Student: This site sets exposed aromatic rings beside acidic side chains, with an arginine-rich stretch close by. How does one small helical protein satisfy greasy, negative and positive surfaces at once? The target is a gamma-glutamylcyclotransferase family protein from Verrucomicrobiales, and the binder is an 81-residue minibinder.
Target sequence: MSEIRHRVFVYGTLRSGGSNHHRMAGAVLVAPASVRGRLYRIDWYPGVVLDAESDAVVGEVYDVDGSMLAALDEYEGSEYRRVEATAALEDGNHVAALIWEWRLEVDEARRIESGDWLEAMPSQRSRSRKTSGGEDPRPPISGFAG
Starting binder: MSEELREWYKKRFFEIIKDPPLNDKEVFREIKEKSLNASDEEIEELIDILDEFLEDAPEPGKDIAFALLEFYEEILEKRNQ

A model of the two together, with the target as the first chain:
């Protein structure tokens, strides 16, 4: 009868549009939100260090059940710890939500100052290490939408 | 590099780029640890192989491939100091 529900805040690959968003299948999106902290690029995934004095880290709050919470814990792994933070919703309200905070050292050169992982995703980079000059994007193959 | 070693890398690249497993971070770490002992020539070959995987990688795999490429480029940069 009773089902324990948890609010979680996601700021990286689990977000809508993120590369691991499929792992949120079955979760209920509550709202876009932010937390105060410093966002860093680790590898293809980010880490946040919570810091009430820092700028906003962009993310989303979801409702999940205990089964989903356990699955997310397993995916995030031991390099993160799950803690509670205050998330600011777009409507101005604040809610408590669980977040996976990065536990290990960070590289300040990898700080994402915008606080928005989706702006920093590496898949937008081109391979140009050995070439000089830019290349125009190719014309669209088709103008058909849909 | 030896054919055996090349196949070791290709299998893992395929796994994490084409169909990332639940333990994708662990596989990625395994690749990075193995690569620390690779020669510059071997790393250049791995970069070429990754470029081939990148051309038709699904979106989640593109991020992983770019992360590996960045790691390899950083190794080569540090070795040139």
């Amino acid at each position: 009868m009773s089902e324990i529900r948890h609010r979680v805040f996601v700021y990286g690959t689990l977000r809508s549009g993120g590369s691991n968003h499929h792992r949120m299948a079955g979760a209920v999106l509550v709202a876009p939100a932010s937390v105060r902290g410093r966002l860093y690029r680790i590898d293809w995934y980010p880490g946040v260090v919570l810091d009430a004095e820092s700028d906003a880290v962009v993310g989303e709050v979801y409702d999940v059940d205990g089964s989903m919470l356990a699955a997310l814990d397993e995916y995030e792994g031991s390099e993160y710890r799950r803690v509670e933070a205050t998330a600011a919703l777009e409507d101005g309200n604040h809610v408590a939500a669980l977040i996976w905070e990065w536990r290990l050292e960070v590289d300040e050169a990898r700080r994402i100052e915008s606080g928005d992982w989706l702006e920093a995703m590496p898949s937008q980079r081109s391979r140009s290490r050995k070439t000089s000059g830019g290349e125009d994007p190719r014309p669209p193959i088709s103008g058909f939408a849909g | 590099m030896s054919e055996e070693l090349r196949e070791w890398y290709k299998k893992r690249f395929f796994e994490i780029i084409k169909d990332p497993p639940l333990n994708d971070k662990e596989v990625f770490r395994e690749i990075k640890e193995k690569s620390l002992n690779a020669s510059d020539e071997e790393i250049e070959e791995l970069i070429d192989i990754l470029d081939e995987f990148l051309e038709d990688a699904p979106e989640p795999g593109k991020d992983i491939a770019f992360a590996l490429l960045e790691f390899y480029e950083e190794i080569l940069e540090k070795r040139n100091q």

Tutor: By matching each region with its own chemistry. In the starting model, the binder's helix 2 lies near the target's W44, Y45, D43 and E76, while helix 4 faces S123 and several target arginines. No laboratory test stands behind any of this: the structures and the binding effects are all a model's predictions.

Student: Suppose D24I/K62Y were introduced into the binder. D24, on helix 2, lies against the target's W44; K62, on helix 4, only grazes S123. What would happen to binding?

Tutor: It would likely improve, by a large predicted margin, so this candidate becomes the running best. I24 now touches Y75 as well as W44, and Y62 reaches Q124 and R125. Probably a greasy side chain suits the rings better than a charged one, and an aromatic ring covers more surface by R125. The mutations came together, so neither can claim the gain.

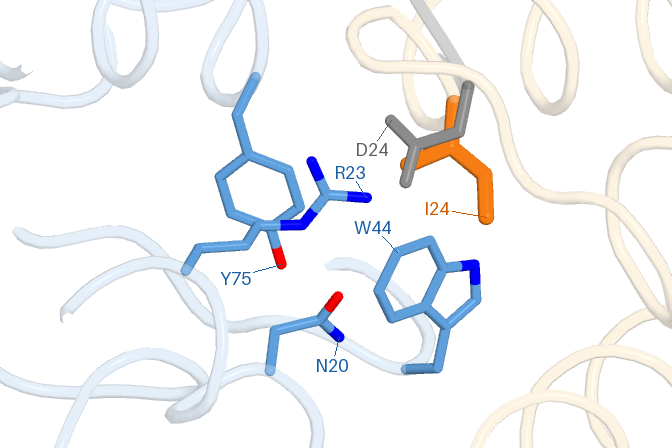
D24I, with the old side chain in gray, the new one in orange and target residues including W44 and Y75 in blue. Only one of the repeated predictions is pictured each time, with dashes for its possible hydrogen bonds; the discussion ignores those that don't recur across predictions.

Student: Does I24L/P58D improve binding, or is it a liability? I24 touches W44 and Y75, and P58, in the loop before helix 4, just brushes R125.

Tutor: Neither; it's predicted to be neutral, and the running best stays. L24 keeps both aromatic contacts, and D58 still only brushes R125. E59 loses its contacts with S123 and R125, while L22's backbone gains a hydrogen bond to R23. Leucine and isoleucine are similar in size and greasiness, which may be why position 24 accepts either.

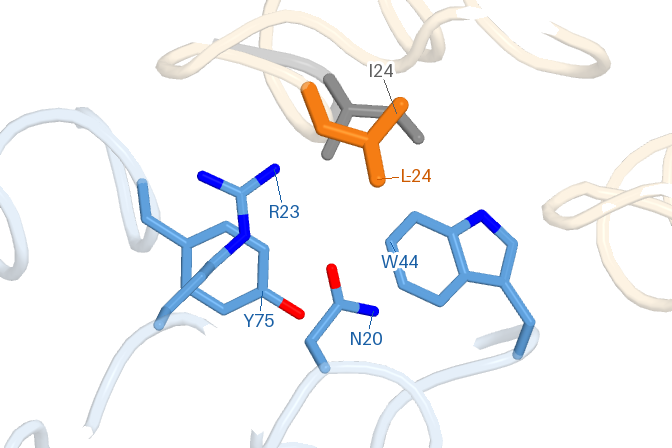
I24L beside the target's W44 and Y75.

Student: With respect to the target, would you kindly let me know whether the E74L variant is predicted to be an improvement on the running best? E74, near the end of helix 4, now rests against I141.

Tutor: No, roughly equal, so it isn't carried forward. L74 holds no lasting contact with the target, though D51 gains a salt bridge to R129 elsewhere. The likely reading is that E74's contact was worth little.

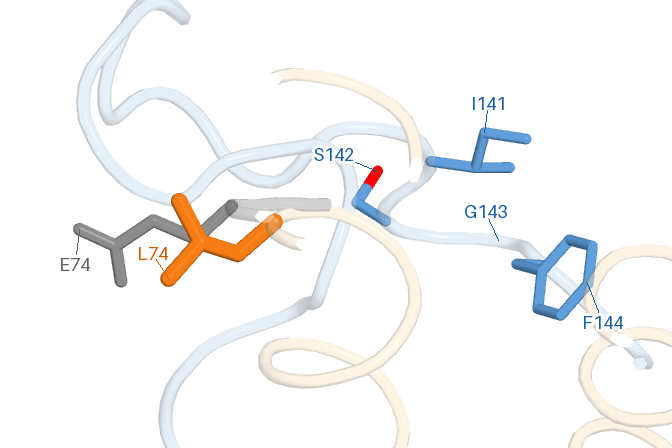
E74L near the target's I141 and F144.

Student: What verdict would you give E30K/F66Y for binding the target? E30, on helix 2, has no stable partner there; F66, on helix 4, lies against Q124.

Tutor: Neutral; predicted binding is flat, and the running best stands. K30 finds no partner either, and Y66 still covers Q124. Tyrosine keeps phenylalanine's ring, which probably explains why so little changes.

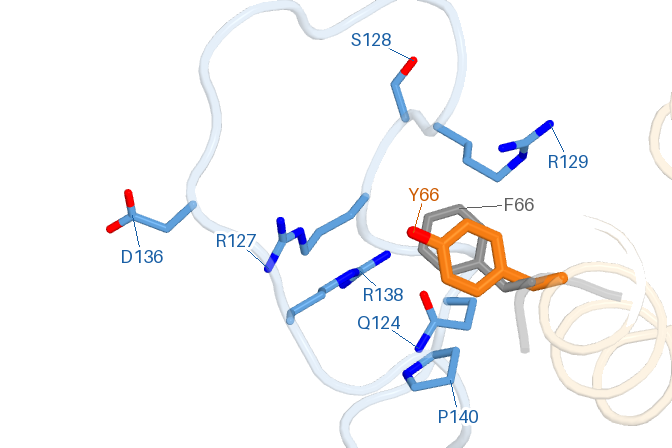
F66Y among target residues including Q124, R127 and R129.

Student: Suppose L54P/E70K were introduced. L54, on helix 3, barely meets R129, and E70, on helix 4, rests against I141. What then?

Tutor: Probably little change at all in predicted binding, so we keep the running best. P54 loses that faint contact, and K70 sits near R41, a like charge. E59 also gives up R125 and touches S19 instead. The contacts alone would suggest some harm, and they don't explain why the model sees none.

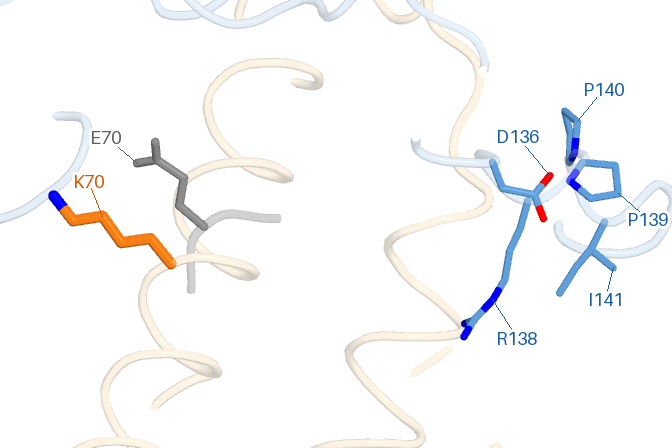
E70K near the target's R138, P140 and I141.

Student: Does R29N improve binding, or is it a liability? R29, on helix 2, forms a salt bridge with the target's E79.

Tutor: It's a liability, and a large one by prediction; the running best is unchanged. N29 makes a hydrogen bond to Y45 but gives up E79. New salt bridges from D51 and E73 to R129 don't rescue it. Losing the positive charge opposite E79 is the likely cause, since asparagine is neutral.

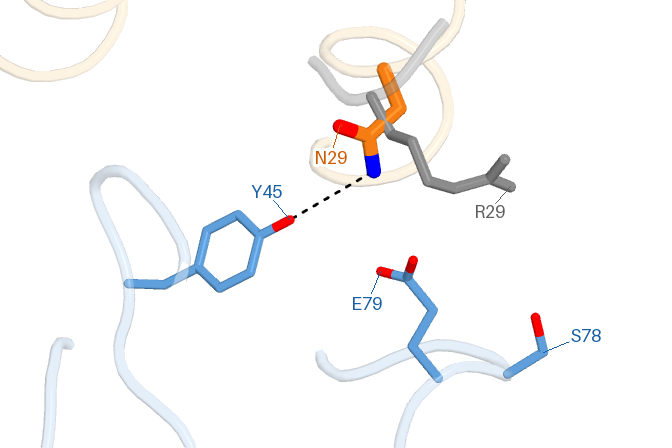
R29N beside the target's Y45, S78 and E79.

Student: With respect to the target, is the F28Y variant predicted to be an improvement on the running best? F28, on helix 2, lies against D43 and W44.

Tutor: Yes, an improvement, and a plain one, so Y28 is carried forward. The ring still covers D43 and W44, and it now hydrogen-bonds to D43 too. Since this mutation was made alone, the predicted gain belongs to it. The added hydroxyl probably gives the acid a polar partner that phenylalanine couldn't.

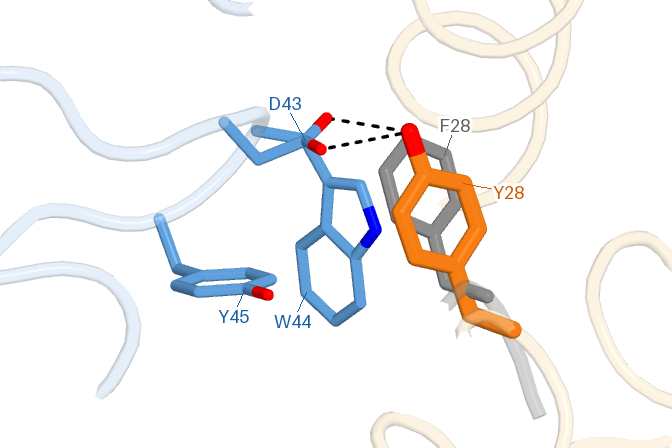
F28Y beside the target's D43, W44 and Y45.

Student: What verdict would you give I64L/E74V? I64, on helix 4, touches W44, and E74 lies close to R110 without much contact.

Tutor: Unfavourable; predicted binding goes down, so the running best holds. L64 still touches W44, while V74 contacts nothing lasting. Nearby, A57 loses its backbone hydrogen bond to R125, and D63 loses its bond to Q124's backbone. Those losses may account for the drop, but the pair can't be separated.

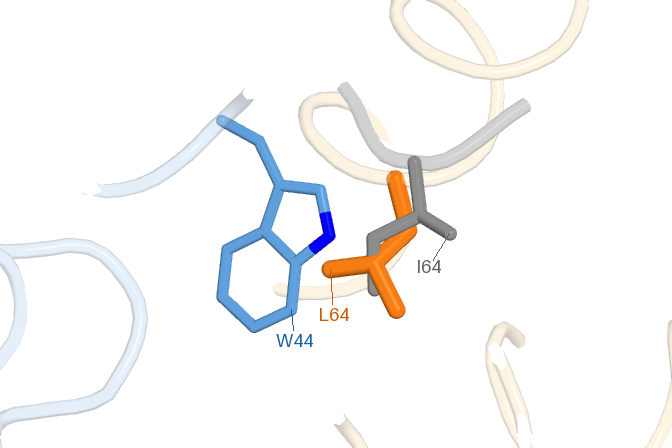
I64L beside the target's W44.

Student: Suppose Y28F/Y62K were introduced, reversing two earlier changes. Y28 hydrogen-bonds to D43 and covers W44; Y62 lies over Q124 and R125. What would happen to binding?

Tutor: It would probably weaken, and by a lot, so neither reversal is kept. F28 still covers D43 and W44 but loses the hydrogen bond, and K62 has no stable contact. A lysine near R125 probably fits poorly, like charge facing like, though both mutations may share the blame.

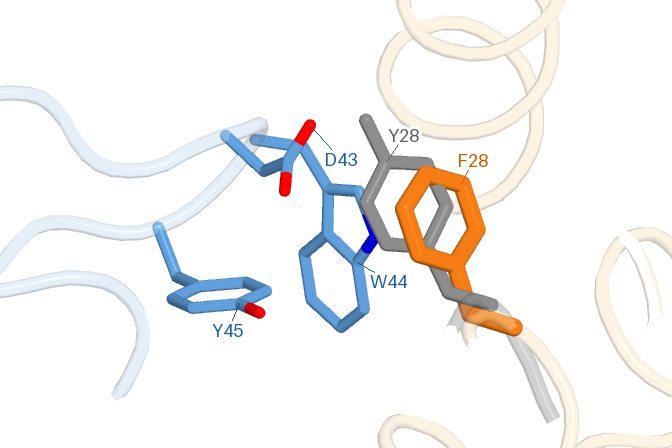
Y28F beside the target's D43, W44 and Y45.

Student: Does Y28F/F66Y improve binding, or is it a liability? Y28's contacts are as before, and F66 now touches Q124, R129 and P139.

Tutor: It's a liability in the predictions, though a smaller one than the last, and the running best remains. F28 again lacks the bond to D43, and Y66 meets Q124 and R127 instead. The missing hydrogen bond likely contributes, in line with F28Y helping on its own, but F66Y's share is unknown.

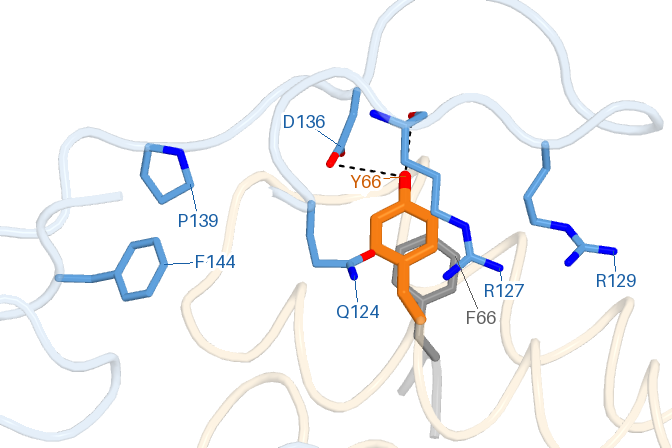
F66Y near the target's Q124, R127, R129 and P139.

Student: With respect to the target, would the L22I/A67S variant be an improvement on the running best? L22, in the loop before helix 2, touches E74, and A67, on helix 4, touches W44.

Tutor: Yes, a plain improvement by prediction, and both mutations go forward. I22 touches Y75 as well as E74, while S67 keeps its contact with W44. The extra greasy contact with Y75 may help, but the pair was never split, so the credit stays shared.

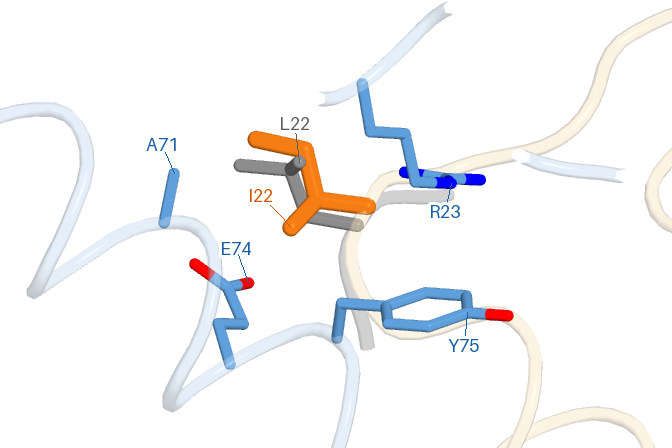
L22I beside the target's A71, E74 and Y75.

Student: What verdict would you give E55P/D56Y? Both residues are at the end of helix 3, and neither has a lasting target contact.

Tutor: Unfavourable; predicted binding goes down, and the running best stays. P55 only skims R138, and Y56 reaches nothing. I22 and F66 even gain contacts, with A71 and R127, so the contacts don't explain the loss.

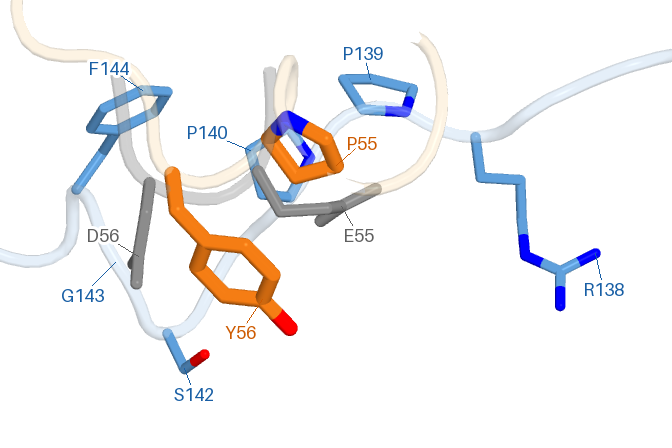
E55P/D56Y near the target's R138, P139 and F144.

Student: Suppose K10A/I64L were introduced. K10, on helix 1, doesn't touch the target; I64 rests on W44. What would happen?

Tutor: Binding would probably weaken, so the running best is kept. A10 touches nothing, L64 still meets W44, and E59 trades its hydrogen bond to S123 for contact with R125. That lost bond may matter, but neither mutation can be singled out.

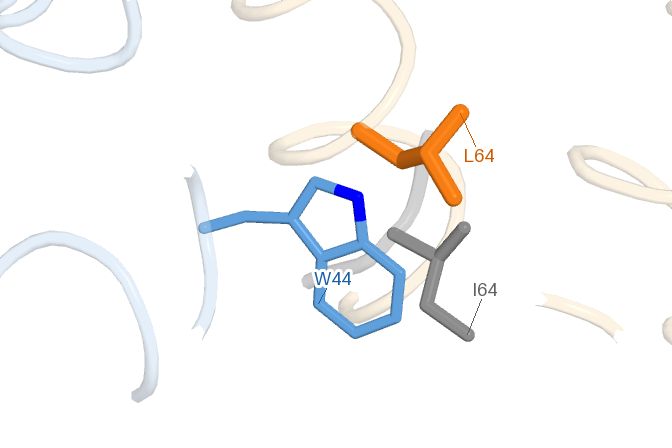
I64L beside the target's W44.

Student: Does K10E, made alone, improve binding, or is it a liability?

Tutor: It's a liability by prediction, and the running best is unchanged. E10 doesn't touch the target either, yet the pose shifts: A57 loses its bond to R125, and E59 loses both S123 and R125. Those losses fit weaker binding, but why a change so far away would cause them isn't clear.

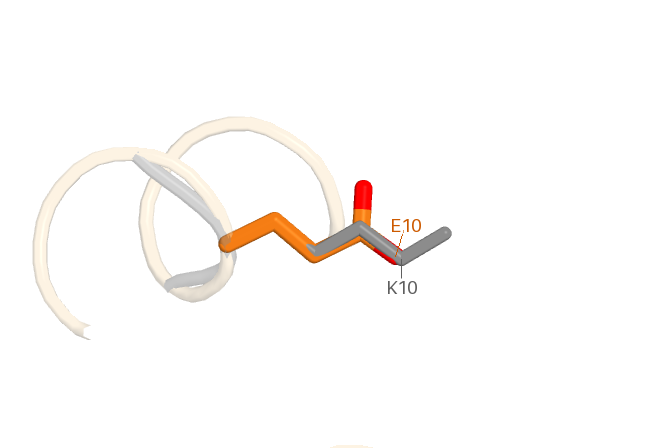
K10E, with the old binder laid onto the new pose and no target residue close enough to draw.

Student: With respect to the target, is the D51E/E59L variant predicted to be an improvement? D51, on helix 3, faintly meets R129 and R138; E59, at the start of helix 4, hydrogen-bonds to S123 and forms a salt bridge with R125.

Tutor: No, a step backward, so it's dropped. E51 loses its faint contacts, and L59 merely brushes R125. Leucine has no charge to pair with arginine, which is the likeliest reason, though D51E came along too.

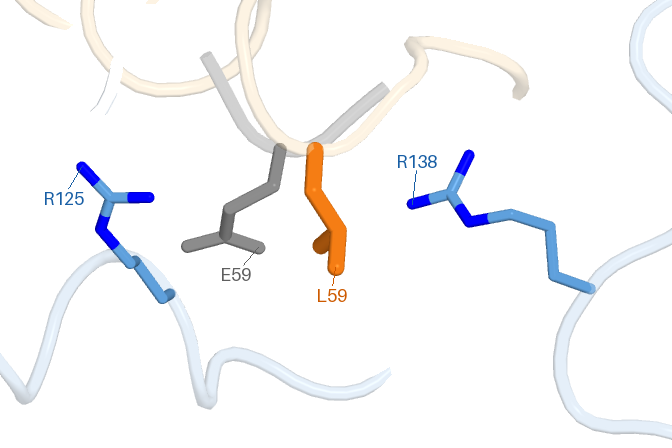
E59L near the target's R125 and R138, with the old binder laid onto the new pose.

Student: What verdict would you give R29E/E45K? R29 still pairs with E79, and E45, on helix 3, has no target partner.

Tutor: Unfavourable; predicted binding falls sharply, and the running best stands. E29 hydrogen-bonds to Y45 but sits near D43 and E79, both acids; K45 contacts nothing. Negative facing negative is the probable problem, and R29N alone also did badly.

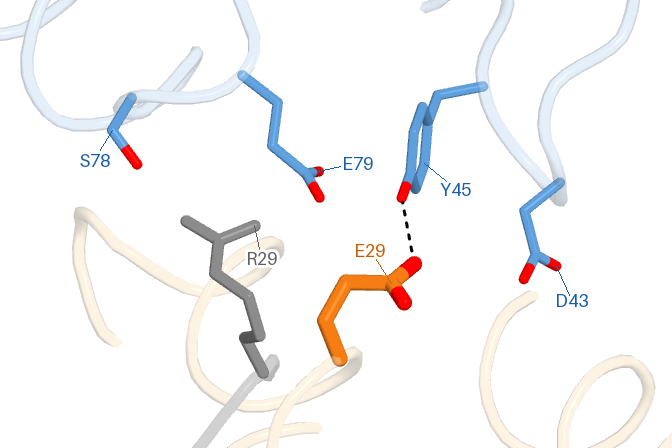
R29E beside the target's D43, Y45 and E79.

Student: Suppose I24T/E26R were introduced. I24 covers W44 and Y75, and E26, also on helix 2, hydrogen-bonds to S78 and its backbone. What then?

Tutor: Binding would likely weaken, again by a large predicted margin, so neither is kept. T24 reaches W44 but not Y75, and R26 makes no lasting contact. Threonine is smaller and more polar than isoleucine, so lost greasy contact plausibly adds to the lost hydrogen bonds.

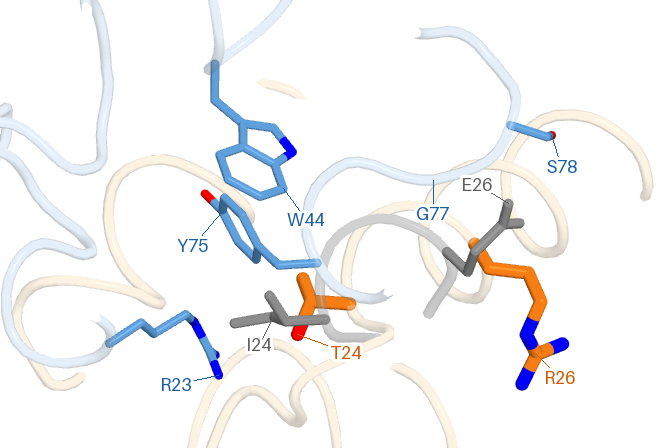
I24T/E26R near the target's W44, Y75 and S78.

Student: Does K25E improve binding, or is it a liability? K25, on helix 2, touches W44, Y45 and Y75, pairs with E76 and hydrogen-bonds to Y80.

Tutor: It's a liability, and a severe one by prediction. The model no longer settles on a trustworthy binding mode, so no new contacts can be read. Placing a glutamate where lysine met E76 probably swaps attraction for repulsion.

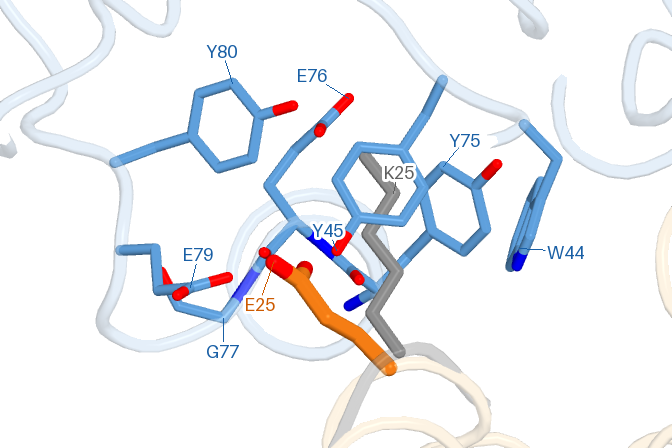
K25E laid onto the earlier pose, beside the target's W44, Y75, E76 and Y80.

Student: So which design finishes as the overall best?

Tutor: The one that took in L22I/A67S, on top of D24I/K62Y and F28Y. It is predicted to bind far better than the start, with a confidently modelled interface.
Final binder: MSEELREWYKKRFFEIIKDPPINIKEVYREIKEKSLNASDEEIEELIDILDEFLEDAPEPGYDIAFSLLEFYEEILEKRNQ

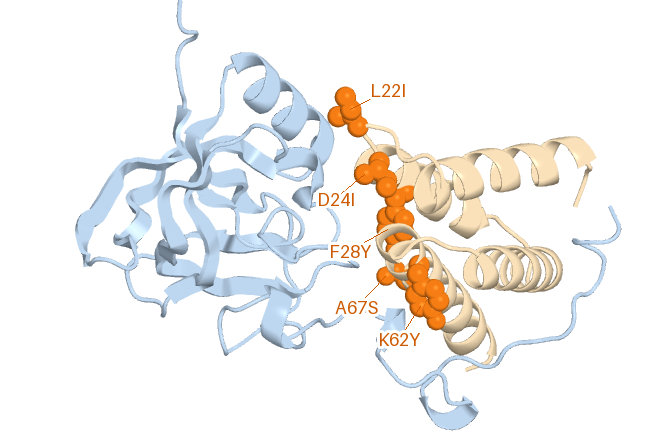
The whole final complex, with the target pale blue, the binder pale orange and the changed side chains as orange spheres.

Student: What does this target want from a binder, then?

Tutor: The predictions favor a helix 2 that mixes greasy and positive side chains. Position 24 should be isoleucine or leucine, against W44 and Y75. Position 25 should be lysine, for E76 and the rings around it, and 29 should be arginine, for E79. Tyrosine suits 28, where it covers W44 and bonds to D43. Glutamate at 26 looks useful for S78, though it was tested only alongside I24T.

On helix 4, the chemistry turns toward R125. Tyrosine at 62 and glutamate at 59 both look favorable, but each was tested only in pairs. Isoleucine at 64 seems safer than leucine, with the same doubt. The small serine at 67 and isoleucine at 22 arrived together, so keep them together.

Above all, avoid acids at 25 and 29, where the target is already negative. Be wary of position 10 as well: K10E is predicted to hurt, even though that residue never touches the target.